Client: The target is a TusA-related sulfurtransferase, from a family of small proteins that handle sulfur through a conserved cysteine; the sequence may be only one domain of it. The starting binder is a nanobody, and residues are numbered straight along each chain as shown, not by an antibody scheme.

Target sequence: MSPESPEPTEPPDQPEPPVVDARGLRCPLPVIRLAQAAKDLPAGALVEVWATDPAARADVPAWCRMRGHELVATTELDQGTDGAHTAYRVRLGG

Starting nanobody: EVQLVESGGGLVQAGGSLRLSCAASGSTFSKSPAGWYRQAPGKQRVVVASIFDDGFAMYSNSVKGRFTISRDNAKNTVYLQMNSLKPEDTAVYYCWLYDPNQNYYWGQGTQVTVSS

This is the structural model for those sequences.
């Protein structure tokens, strides 16, 4: 993260998607946890999964395509030598 | 307590087929994703196939087009149909299940040996 992080722009009940923390989990668990969280959310909702297993880089987009969801952002979050994790933000389809 | 029992492993010639079964007990199987790992000699366990509670399946690149995962929720069973087997598919295959409470279970494994 740059030291100039954006300020919060909206209250928690508006913009912040629920986060599925799957860091340290190996494939297929990041996508499984993402899919479980998605079941309780309506079409159009945002959800974000955090993963460290590089297989998620292929698995999350594949899951989105097969389910009709949209991968709206992929953010690499740097934590030292290897980079810490990737955040995948998904908008659920109908 | 959840128990997973794999079956269907064995010795088969290259190009042949096997069908693995994994019977689950004592769980909310119909709400639980399941799948298969394999571990070849001297290597780490790697994912082979995963199937969500609603039947959506994902596969590793090494088995796509050759293996099919399926489930029968009435029988609490997950299957792996393995076609066009290759010697590199030789491994112990482990069934796994991830229940809605985020508990992760593995079976004892079943040996698959593919001879050339």
């Amino acid at each position: 993260m740059s030291p100039e992080s954006p300020e919060p722009t909206e209250p928690p009940d508006q913009p912040e998607p629920p986060v599925v923390d799957a860091r340290g989990l190996r494939c297929p668990l990041p996508v499984i946890r993402l899919a479980q969280a998605a079941k309780d959310l309506p079409a159009g909702a945002l959800v974000e999964v955090w993963a460290t297993d590089p297989a998620a880089r292929a698995d999350v987009p594949a899951w989105c395509r097969m389910r009709g969801h949209e991968l709206v952002a992929t953010t690499e979050l740097d934590q030292g030598t290897d980079g810490a994790h990737t955040a995948y933000r998904v908008r659920l389809g109908g | 307590e959840v128990q997973l029992v794999e079956s269907g492993g064995g010795l088969v010639q290259a190009g042949g087929s096997l069908r693995l079964s994994c019977a689950a007990s004592g769980s909310t199987f119909s709400k639980s994703p399941a799948g298969w790992y394999r571990q070849a000699p001297g290597k780490q366990r790697v994912v082979v196939a995963s199937i969500f509670d609603d039947g959506f399946a994902m596969y590793s690149n090494s088995v796509k087009g050759r293996f099919t995962i399926s489930r029968d929720n009435a029988k609490n069973t997950v299957y792996l149909q393995m076609n066009s087997l290759k010697p590199e598919d030789t491994a112990v295959y482990y069934c796994w299940l991830y229940d809605p409470n985020q508990n992760y279970y593995w079976g004892q494994g079943t040996q698959v040996t593919v001879s050339s």

What does the site look like?

Consultant: It combines a loop, Arg26 to Pro28, with helical residues between Leu29 and Lys39 and between Asp59 and Arg67. Leu29, Val31, Ile32, Ala35, Trp63 and Met66 offer nonpolar surface, while Arg33, Lys39 and Arg67 add positive charge. The nanobody's CDR2 supplies Phe52, Phe56 and Met58 for packing, plus Asp53 and Asp54 for salt bridges to Lys39 and Arg67. From CDR3, Trp96 packs on Pro28 and Ile32, and Tyr98 sits against the Leu29 to Gln36 stretch. The structures are models, and every effect on binding described here is a calculated estimate, not a laboratory result. Whether any of these designs truly binds is unknown.

Client: Take the starting design as the reference. The first variant carries two CDR2 mutations, Asp54 to Tyr and Phe56 to His. Asp54 forms a salt bridge with the target's Arg67, and Phe56 packs on Trp63, Met66 and Arg67. What happens?

Consultant: The variant underperforms in silico, so the reference stays. The model gives no reliable placement for either new side chain. A likely factor is the loss of the negative charge facing Arg67, but the pair can't be split into separate effects.

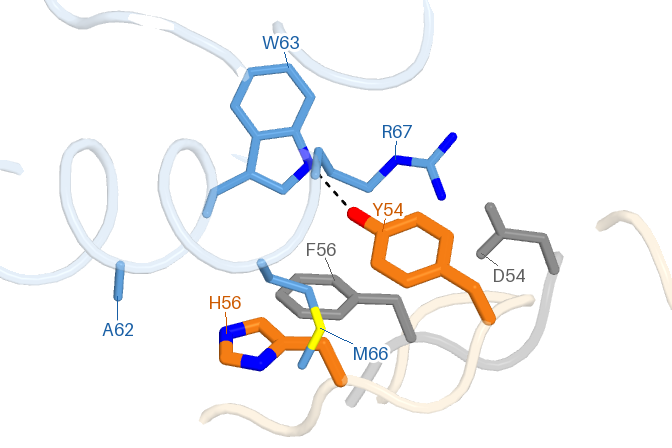
Close-up of Asp54 to Tyr and Phe56 to His, with old side chains in gray, new ones in orange, and the target's Ala62, Trp63, Met66 and Arg67 in blue. The close-ups each come from a single predicted structure, whose polar contacts are dashed; the text goes by what most predictions agree on, which may be fewer bonds.

Client: What about Phe56 to Tyr alone? The old ring packs on Trp63, Met66 and Arg67.

Consultant: The prediction shows no real difference, and the reference is kept. The new contacts can't be read with confidence. Tyrosine keeps an aromatic ring and adds a hydroxyl, which probably explains why little changes.

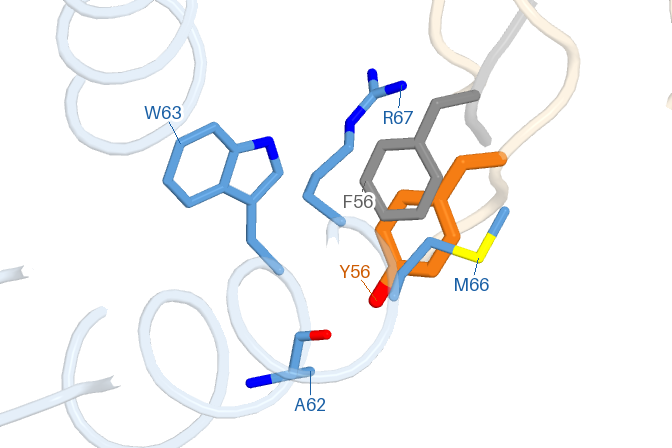
Close-up of Phe56 to Tyr, with the target's Ala62, Trp63, Met66 and Arg67.

Client: Now CDR3: Tyr98 to Arg. The tyrosine packs on Leu29, Ile32, Arg33 and Gln36 and hydrogen-bonds to Arg33.

Consultant: That is a predicted loss, and the reference doesn't move. No dependable pose shows where the arginine goes. The probable trouble is charge: a positive side chain replaces an aromatic one next to the target's own Arg33.

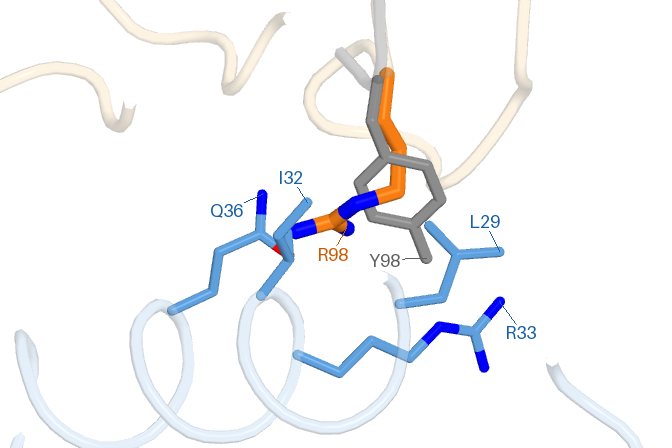
Close-up of Tyr98 to Arg, laid onto the earlier design's pose, with the target's Leu29, Ile32, Arg33 and Gln36.

Client: In CDR1, Pro33 packs on the target's Ile32. How does Pro33 to Lys do?

Consultant: It comes out behind in the prediction, leaving the reference as it was. The lysine's position is uncertain in the model. Putting a charged chain where a nonpolar one met isoleucine is a plausible cause.

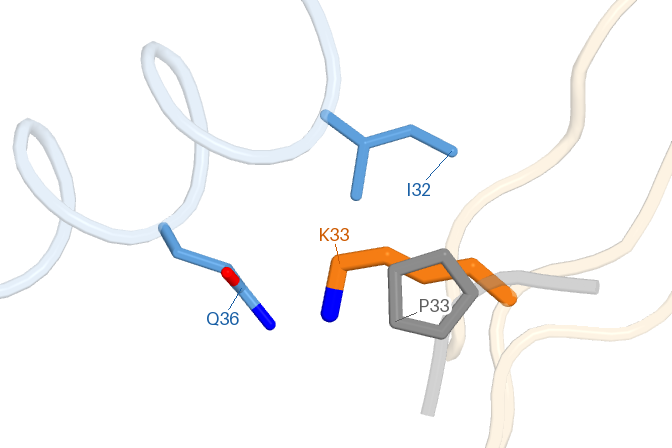
Close-up of Pro33 to Lys, with the target's Ile32 and Gln36.

Client: The next variant pairs Asp53 to Gln with Met58 to Lys, both in CDR2. Asp53 has a salt bridge with Lys39; Met58 packs on Val31 and Asp59.

Consultant: Together they underperform in silico, and the reference remains. Neither replacement has a trustworthy modelled position. Glutamine can't supply the charge that pairs with Lys39, which may contribute, but the share owed to each mutation is unknown.

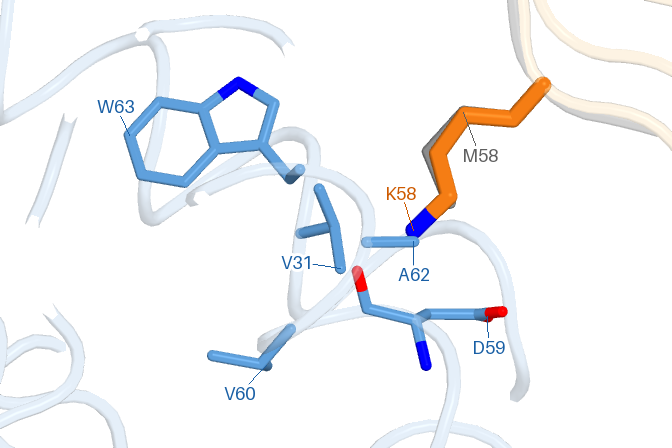
Close-up of Met58 to Lys, laid onto the earlier design's pose, with the target's Val31, Asp59, Val60, Ala62 and Trp63.

Client: Back at position 98, what does Tyr98 to Ser do to the packing on Leu29, Ile32, Arg33 and Gln36, and to the hydrogen bond with Arg33?

Consultant: The variant falls behind the reference in the prediction and isn't adopted. Its contacts can't be assigned reliably. Serine keeps a hydroxyl but has no ring, so the likely cost is lost packing surface.

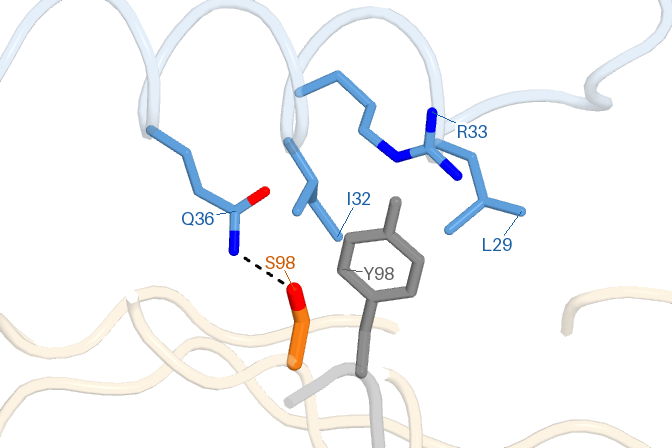
Close-up of Tyr98 to Ser, with the target's Leu29, Ile32, Arg33 and Gln36.

Client: And Asp54 to Pro, on its own? The aspartate holds the salt bridge with Arg67.

Consultant: Another predicted loss; the reference keeps its aspartate. The model is unsure how the altered loop sits. Proline has no charge to offer Arg67, which is the simplest explanation.

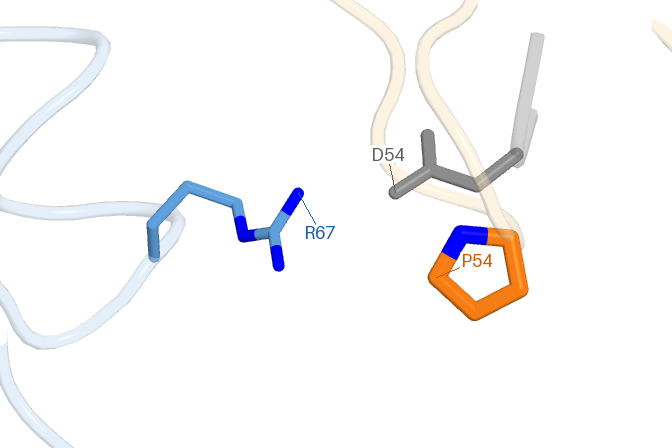
Close-up of Asp54 to Pro, with the target's Arg67.

Client: Consider a double variant: Asp54 to Gln, touching that same salt bridge, and Tyr98 to Val, touching the packing on Leu29, Ile32, Arg33 and Gln36 and the hydrogen bond to Arg33.

Consultant: The pair underperforms in silico, and the reference is unchanged. Neither new side chain is placed with confidence. Glutamine is polar but uncharged, and valine has neither ring nor hydroxyl; either could matter, and this variant can't say which does.

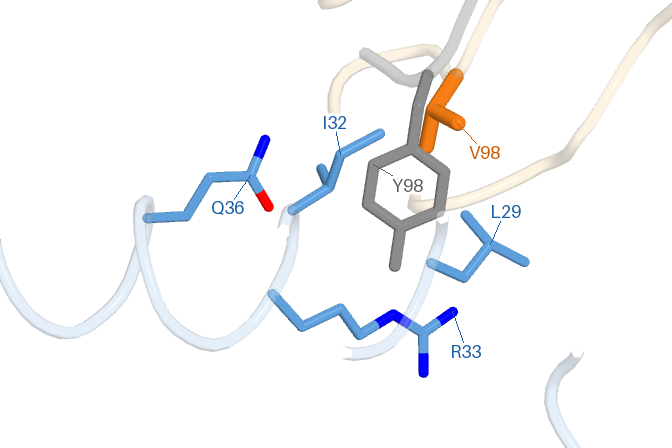
Close-up of Tyr98 to Val, with the target's Leu29, Ile32, Arg33 and Gln36.

Client: Pro100, also in CDR3, has no steady contact with the target. What does Pro100 to Ala change?

Consultant: Practically nothing: the variant and the reference are level in the prediction, and the reference is retained. The alanine makes only a marginal contact with Gln36. A small side chain at the fringe of the interface probably has little to gain or lose.

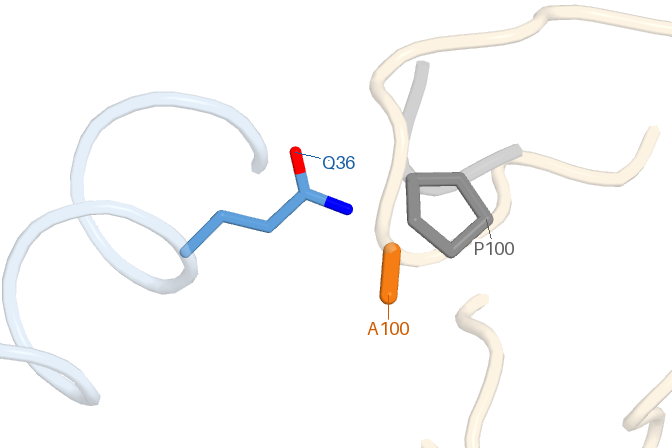
Close-up of Pro100 to Ala, with the target's Gln36.

Client: Return to position 33, where the reference has a proline on Ile32. How does Pro33 to Ala fare?

Consultant: It outperforms the reference in silico by a clear margin and becomes the new reference. Ala33 still packs on Ile32. Elsewhere, the backbone of Asp99 now hydrogen-bonds to Gln36, and Gln102 packs on Arg33 and hydrogen-bonds to it, while Met58 loses its packing on Val31. The added polar contacts may account for the gain.

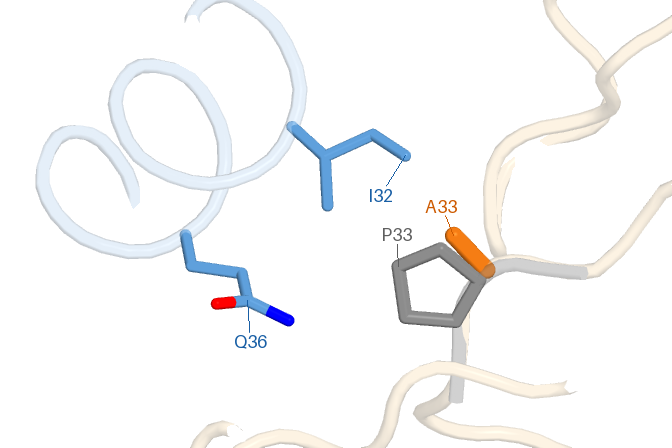
Close-up of Pro33 to Ala, with the target's Ile32 and Gln36.

Client: With Ala33 in place, try Tyr98 to Leu. The tyrosine still packs on Leu29, Ile32, Arg33 and Gln36 and hydrogen-bonds to Arg33.

Consultant: The leucine variant comes out behind in the prediction, so the Ala33 reference stands. No firm pose is available. Leucine is nonpolar enough for Leu29 and Ile32 but can't hydrogen-bond to Arg33 through its side chain, a likely part of the cost.

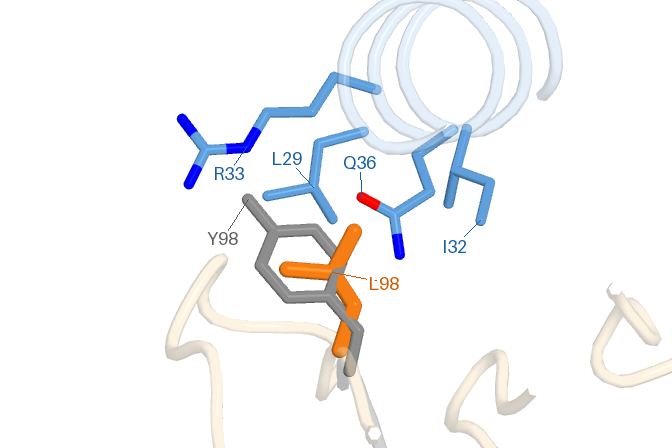
Close-up of Tyr98 to Leu, with the target's Leu29, Ile32, Arg33 and Gln36.

Client: What if Asp54, bridged to Arg67, becomes Glu?

Consultant: The prediction barely separates the two, and the reference keeps Asp54. Glu54 makes the same salt bridge with Arg67, although Phe56 no longer packs on that arginine. Retaining the negative charge is probably what keeps the variant level.

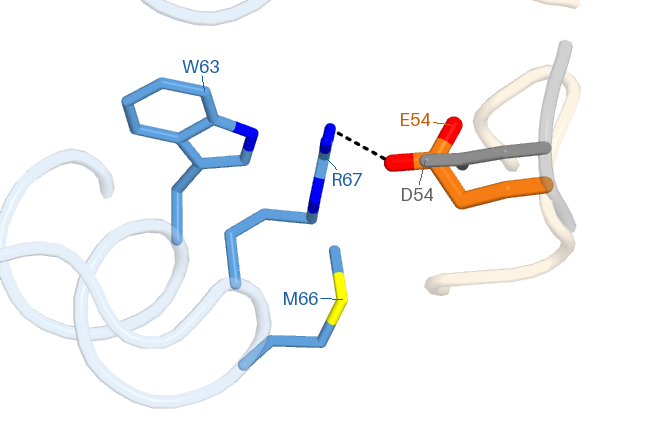
Close-up of Asp54 to Glu, with the target's Trp63, Met66 and Arg67.

Client: Next is a pair: Ser50 to Tyr in CDR2, where the serine packs on Pro28, and Tyr98 to Arg in CDR3, where the tyrosine has its packing and its hydrogen bond to Arg33.

Consultant: This is a large predicted loss, and the reference holds. Neither side chain has a credible modelled position. Arginine at 98 again brings positive charge near Arg33, a probable contributor; what the bulkier Tyr50 does by itself remains open.

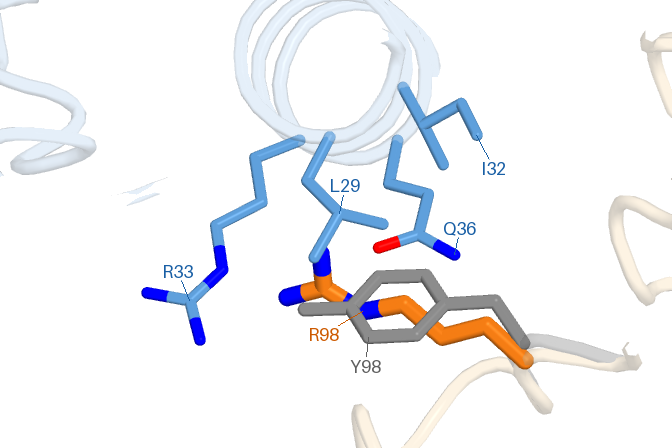
Close-up of Tyr98 to Arg, laid onto the earlier design's pose, with the target's Leu29, Ile32, Arg33 and Gln36.

Client: Would Tyr98 to Gln, which is polar but uncharged, cope with Leu29, Ile32, Arg33 and Gln36?

Consultant: It falls far behind in the prediction, and the reference keeps its tyrosine. The model doesn't settle the glutamine's contacts. Glutamine can hydrogen-bond but lacks an aromatic face for the nonpolar residues, which is the likely weakness.

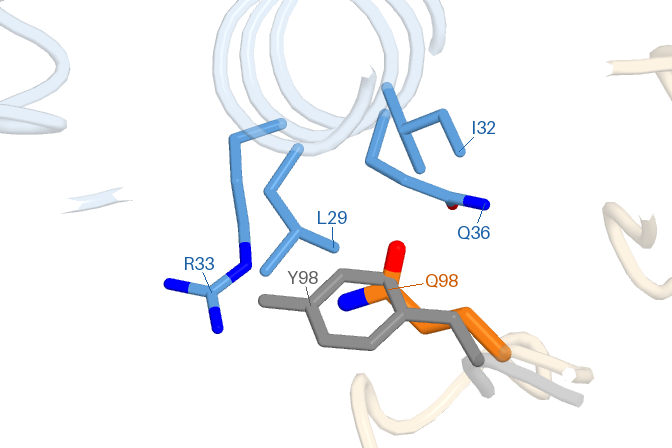
Close-up of Tyr98 to Gln, with the target's Leu29, Ile32, Arg33 and Gln36.

Client: Now Phe56 to Tyr on the Ala33 reference. The phenylalanine is the residue that packs on Trp63 and Met66.

Consultant: Here the mutation brings a plain predicted gain, and the variant becomes the reference. Tyr56 packs on Trp63, Met66 and Arg67, so the packing list doesn't explain the improvement. The added hydroxyl may help at a partly polar site. The same swap was neutral before Ala33, so its benefit may depend on context.

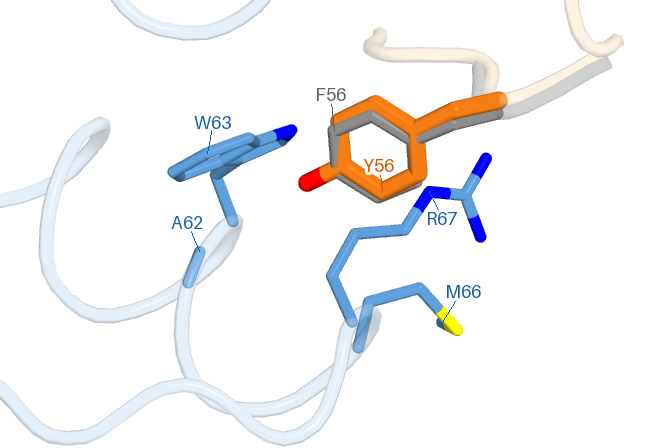
Close-up of Phe56 to Tyr, with the target's Ala62, Trp63, Met66 and Arg67.

Client: Another double variant: Thr28 to Ile in CDR1 and Tyr104 to Asp in CDR3. In the current reference, neither old residue has a steady target contact.

Consultant: It comes out far ahead in the prediction and is the new reference. Neither Ile28 nor Asp104 steadily touches the target. Val47 now packs on Pro28, and Met58 on Pro28 and Val31; in exchange, the backbone hydrogen bond from Arg45 to Arg26 goes, as does Tyr98's packing on Arg33 and Gln36. These mixed shifts don't clearly explain so large a gain, and the credit can't be divided between the mutations.

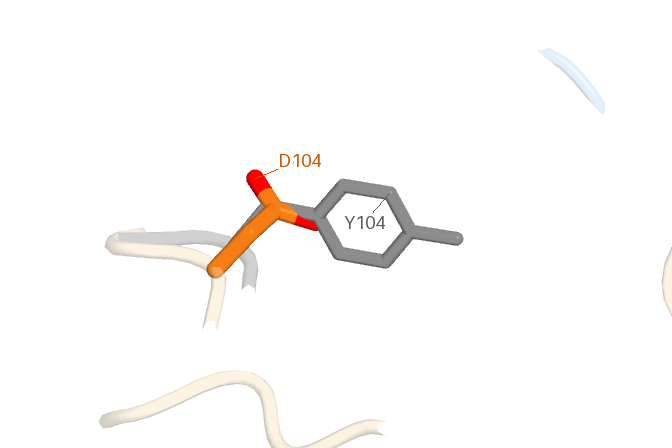
Close-up of Tyr104 to Asp, which has no target residue close enough to be drawn.

Client: In this reference, Tyr98 packs on Leu29 and Ile32 and hydrogen-bonds to Arg33. Could Tyr98 to Asp do better by offering Arg33 a negative charge?

Consultant: The aspartate does form a salt bridge with Arg33, yet the variant underperforms in silico and the reference stays. Hydrogen bonds to Gln36 from Asp99's backbone and from Gln102 disappear. The new charge pairing probably doesn't repay the loss of the aromatic ring.

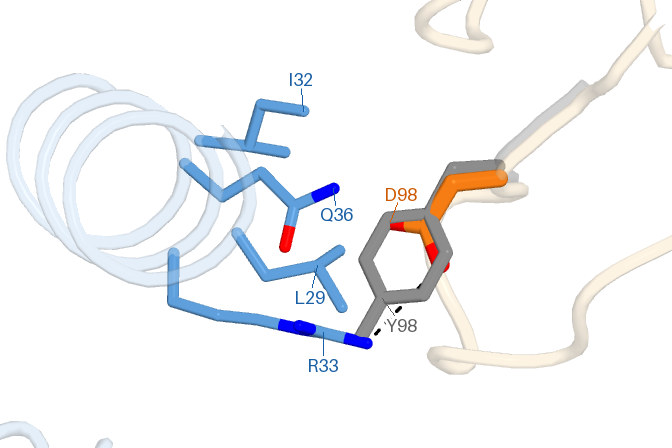
Close-up of Tyr98 to Asp, with the target's Leu29, Ile32, Arg33 and Gln36.

Client: And Phe52 to Trp in CDR2? The phenylalanine packs on Val31, Ile32 and Ala35.

Consultant: That produces a large predicted loss, and the reference is not replaced. Trp52 keeps those three contacts and adds Trp63, but Ala33 stops packing on Ile32. The contact changes alone don't account for the size of the drop; the larger ring system may simply fit less well.

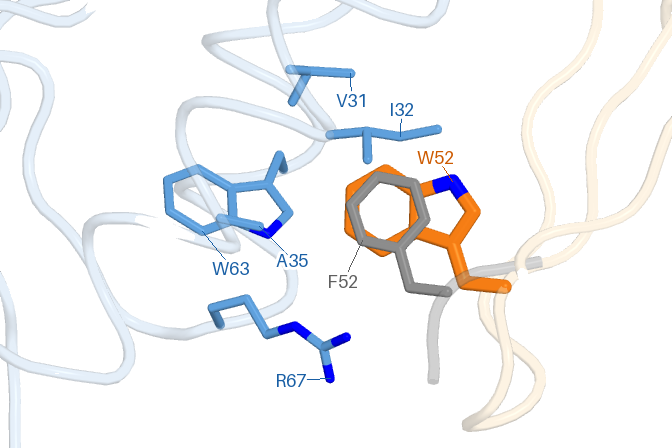
Close-up of Phe52 to Trp, with the target's Val31, Ile32, Ala35, Trp63 and Arg67.

Client: Which design leads overall, then?

Consultant: The one carrying Thr28 to Ile, Pro33 to Ala, Phe56 to Tyr and Tyr104 to Asp. It is far ahead of the starting design in the prediction, and its modelled interface is confident. In that model, Tyr56's side chain also hydrogen-bonds to the backbone of Trp63.

Final nanobody: EVQLVESGGGLVQAGGSLRLSCAASGSIFSKSAAGWYRQAPGKQRVVVASIFDDGYAMYSNSVKGRFTISRDNAKNTVYLQMNSLKPEDTAVYYCWLYDPNQNDYWGQGTQVTVSS

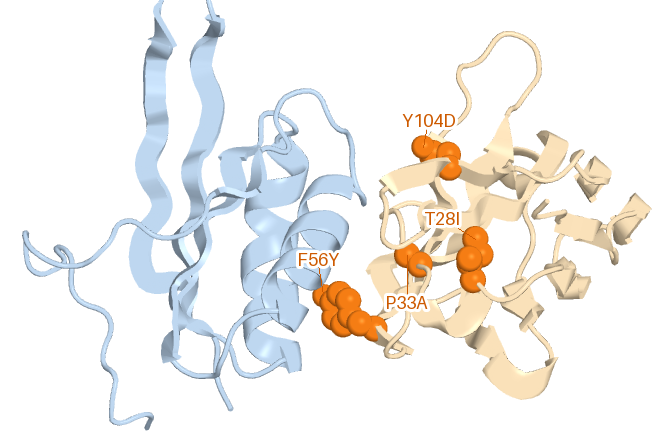
The whole final complex, with the target in pale blue, the binder in pale orange, and the side chains that differ from the start as orange spheres.

Client: What does this target want from a binder?

Consultant: The predictions favor an aromatic residue with a hydroxyl at 98, serving Leu29, Ile32 and Arg33 together. Arginine, serine, leucine, glutamine and aspartate each lose there as single changes; valine loses only in a pair. Position 54 wants a negative charge for Arg67: glutamate matches aspartate, while proline loses. At 56, tyrosine is neutral or better than phenylalanine against Trp63 and Met66; histidine was tried only alongside a change at 54, so its own effect is unknown.

Position 33 favors a small, nonpolar alanine against Ile32, and lysine is best avoided. Position 52 favors phenylalanine over tryptophan. Asp53, facing Lys39, and Met58, packing on Pro28, Val31 and Asp59, look worth keeping, though they were changed only together. Ser50 also has only paired evidence. Val47 and Trp96 pack on the Pro28 region, and Asp99 and Gln102 add hydrogen bonds, but none of these four was varied. Pro100 seems to tolerate alanine. Finally, Ile28 and Asp104 are favored as a pair, a reminder that residues without steady target contacts can still matter in the prediction.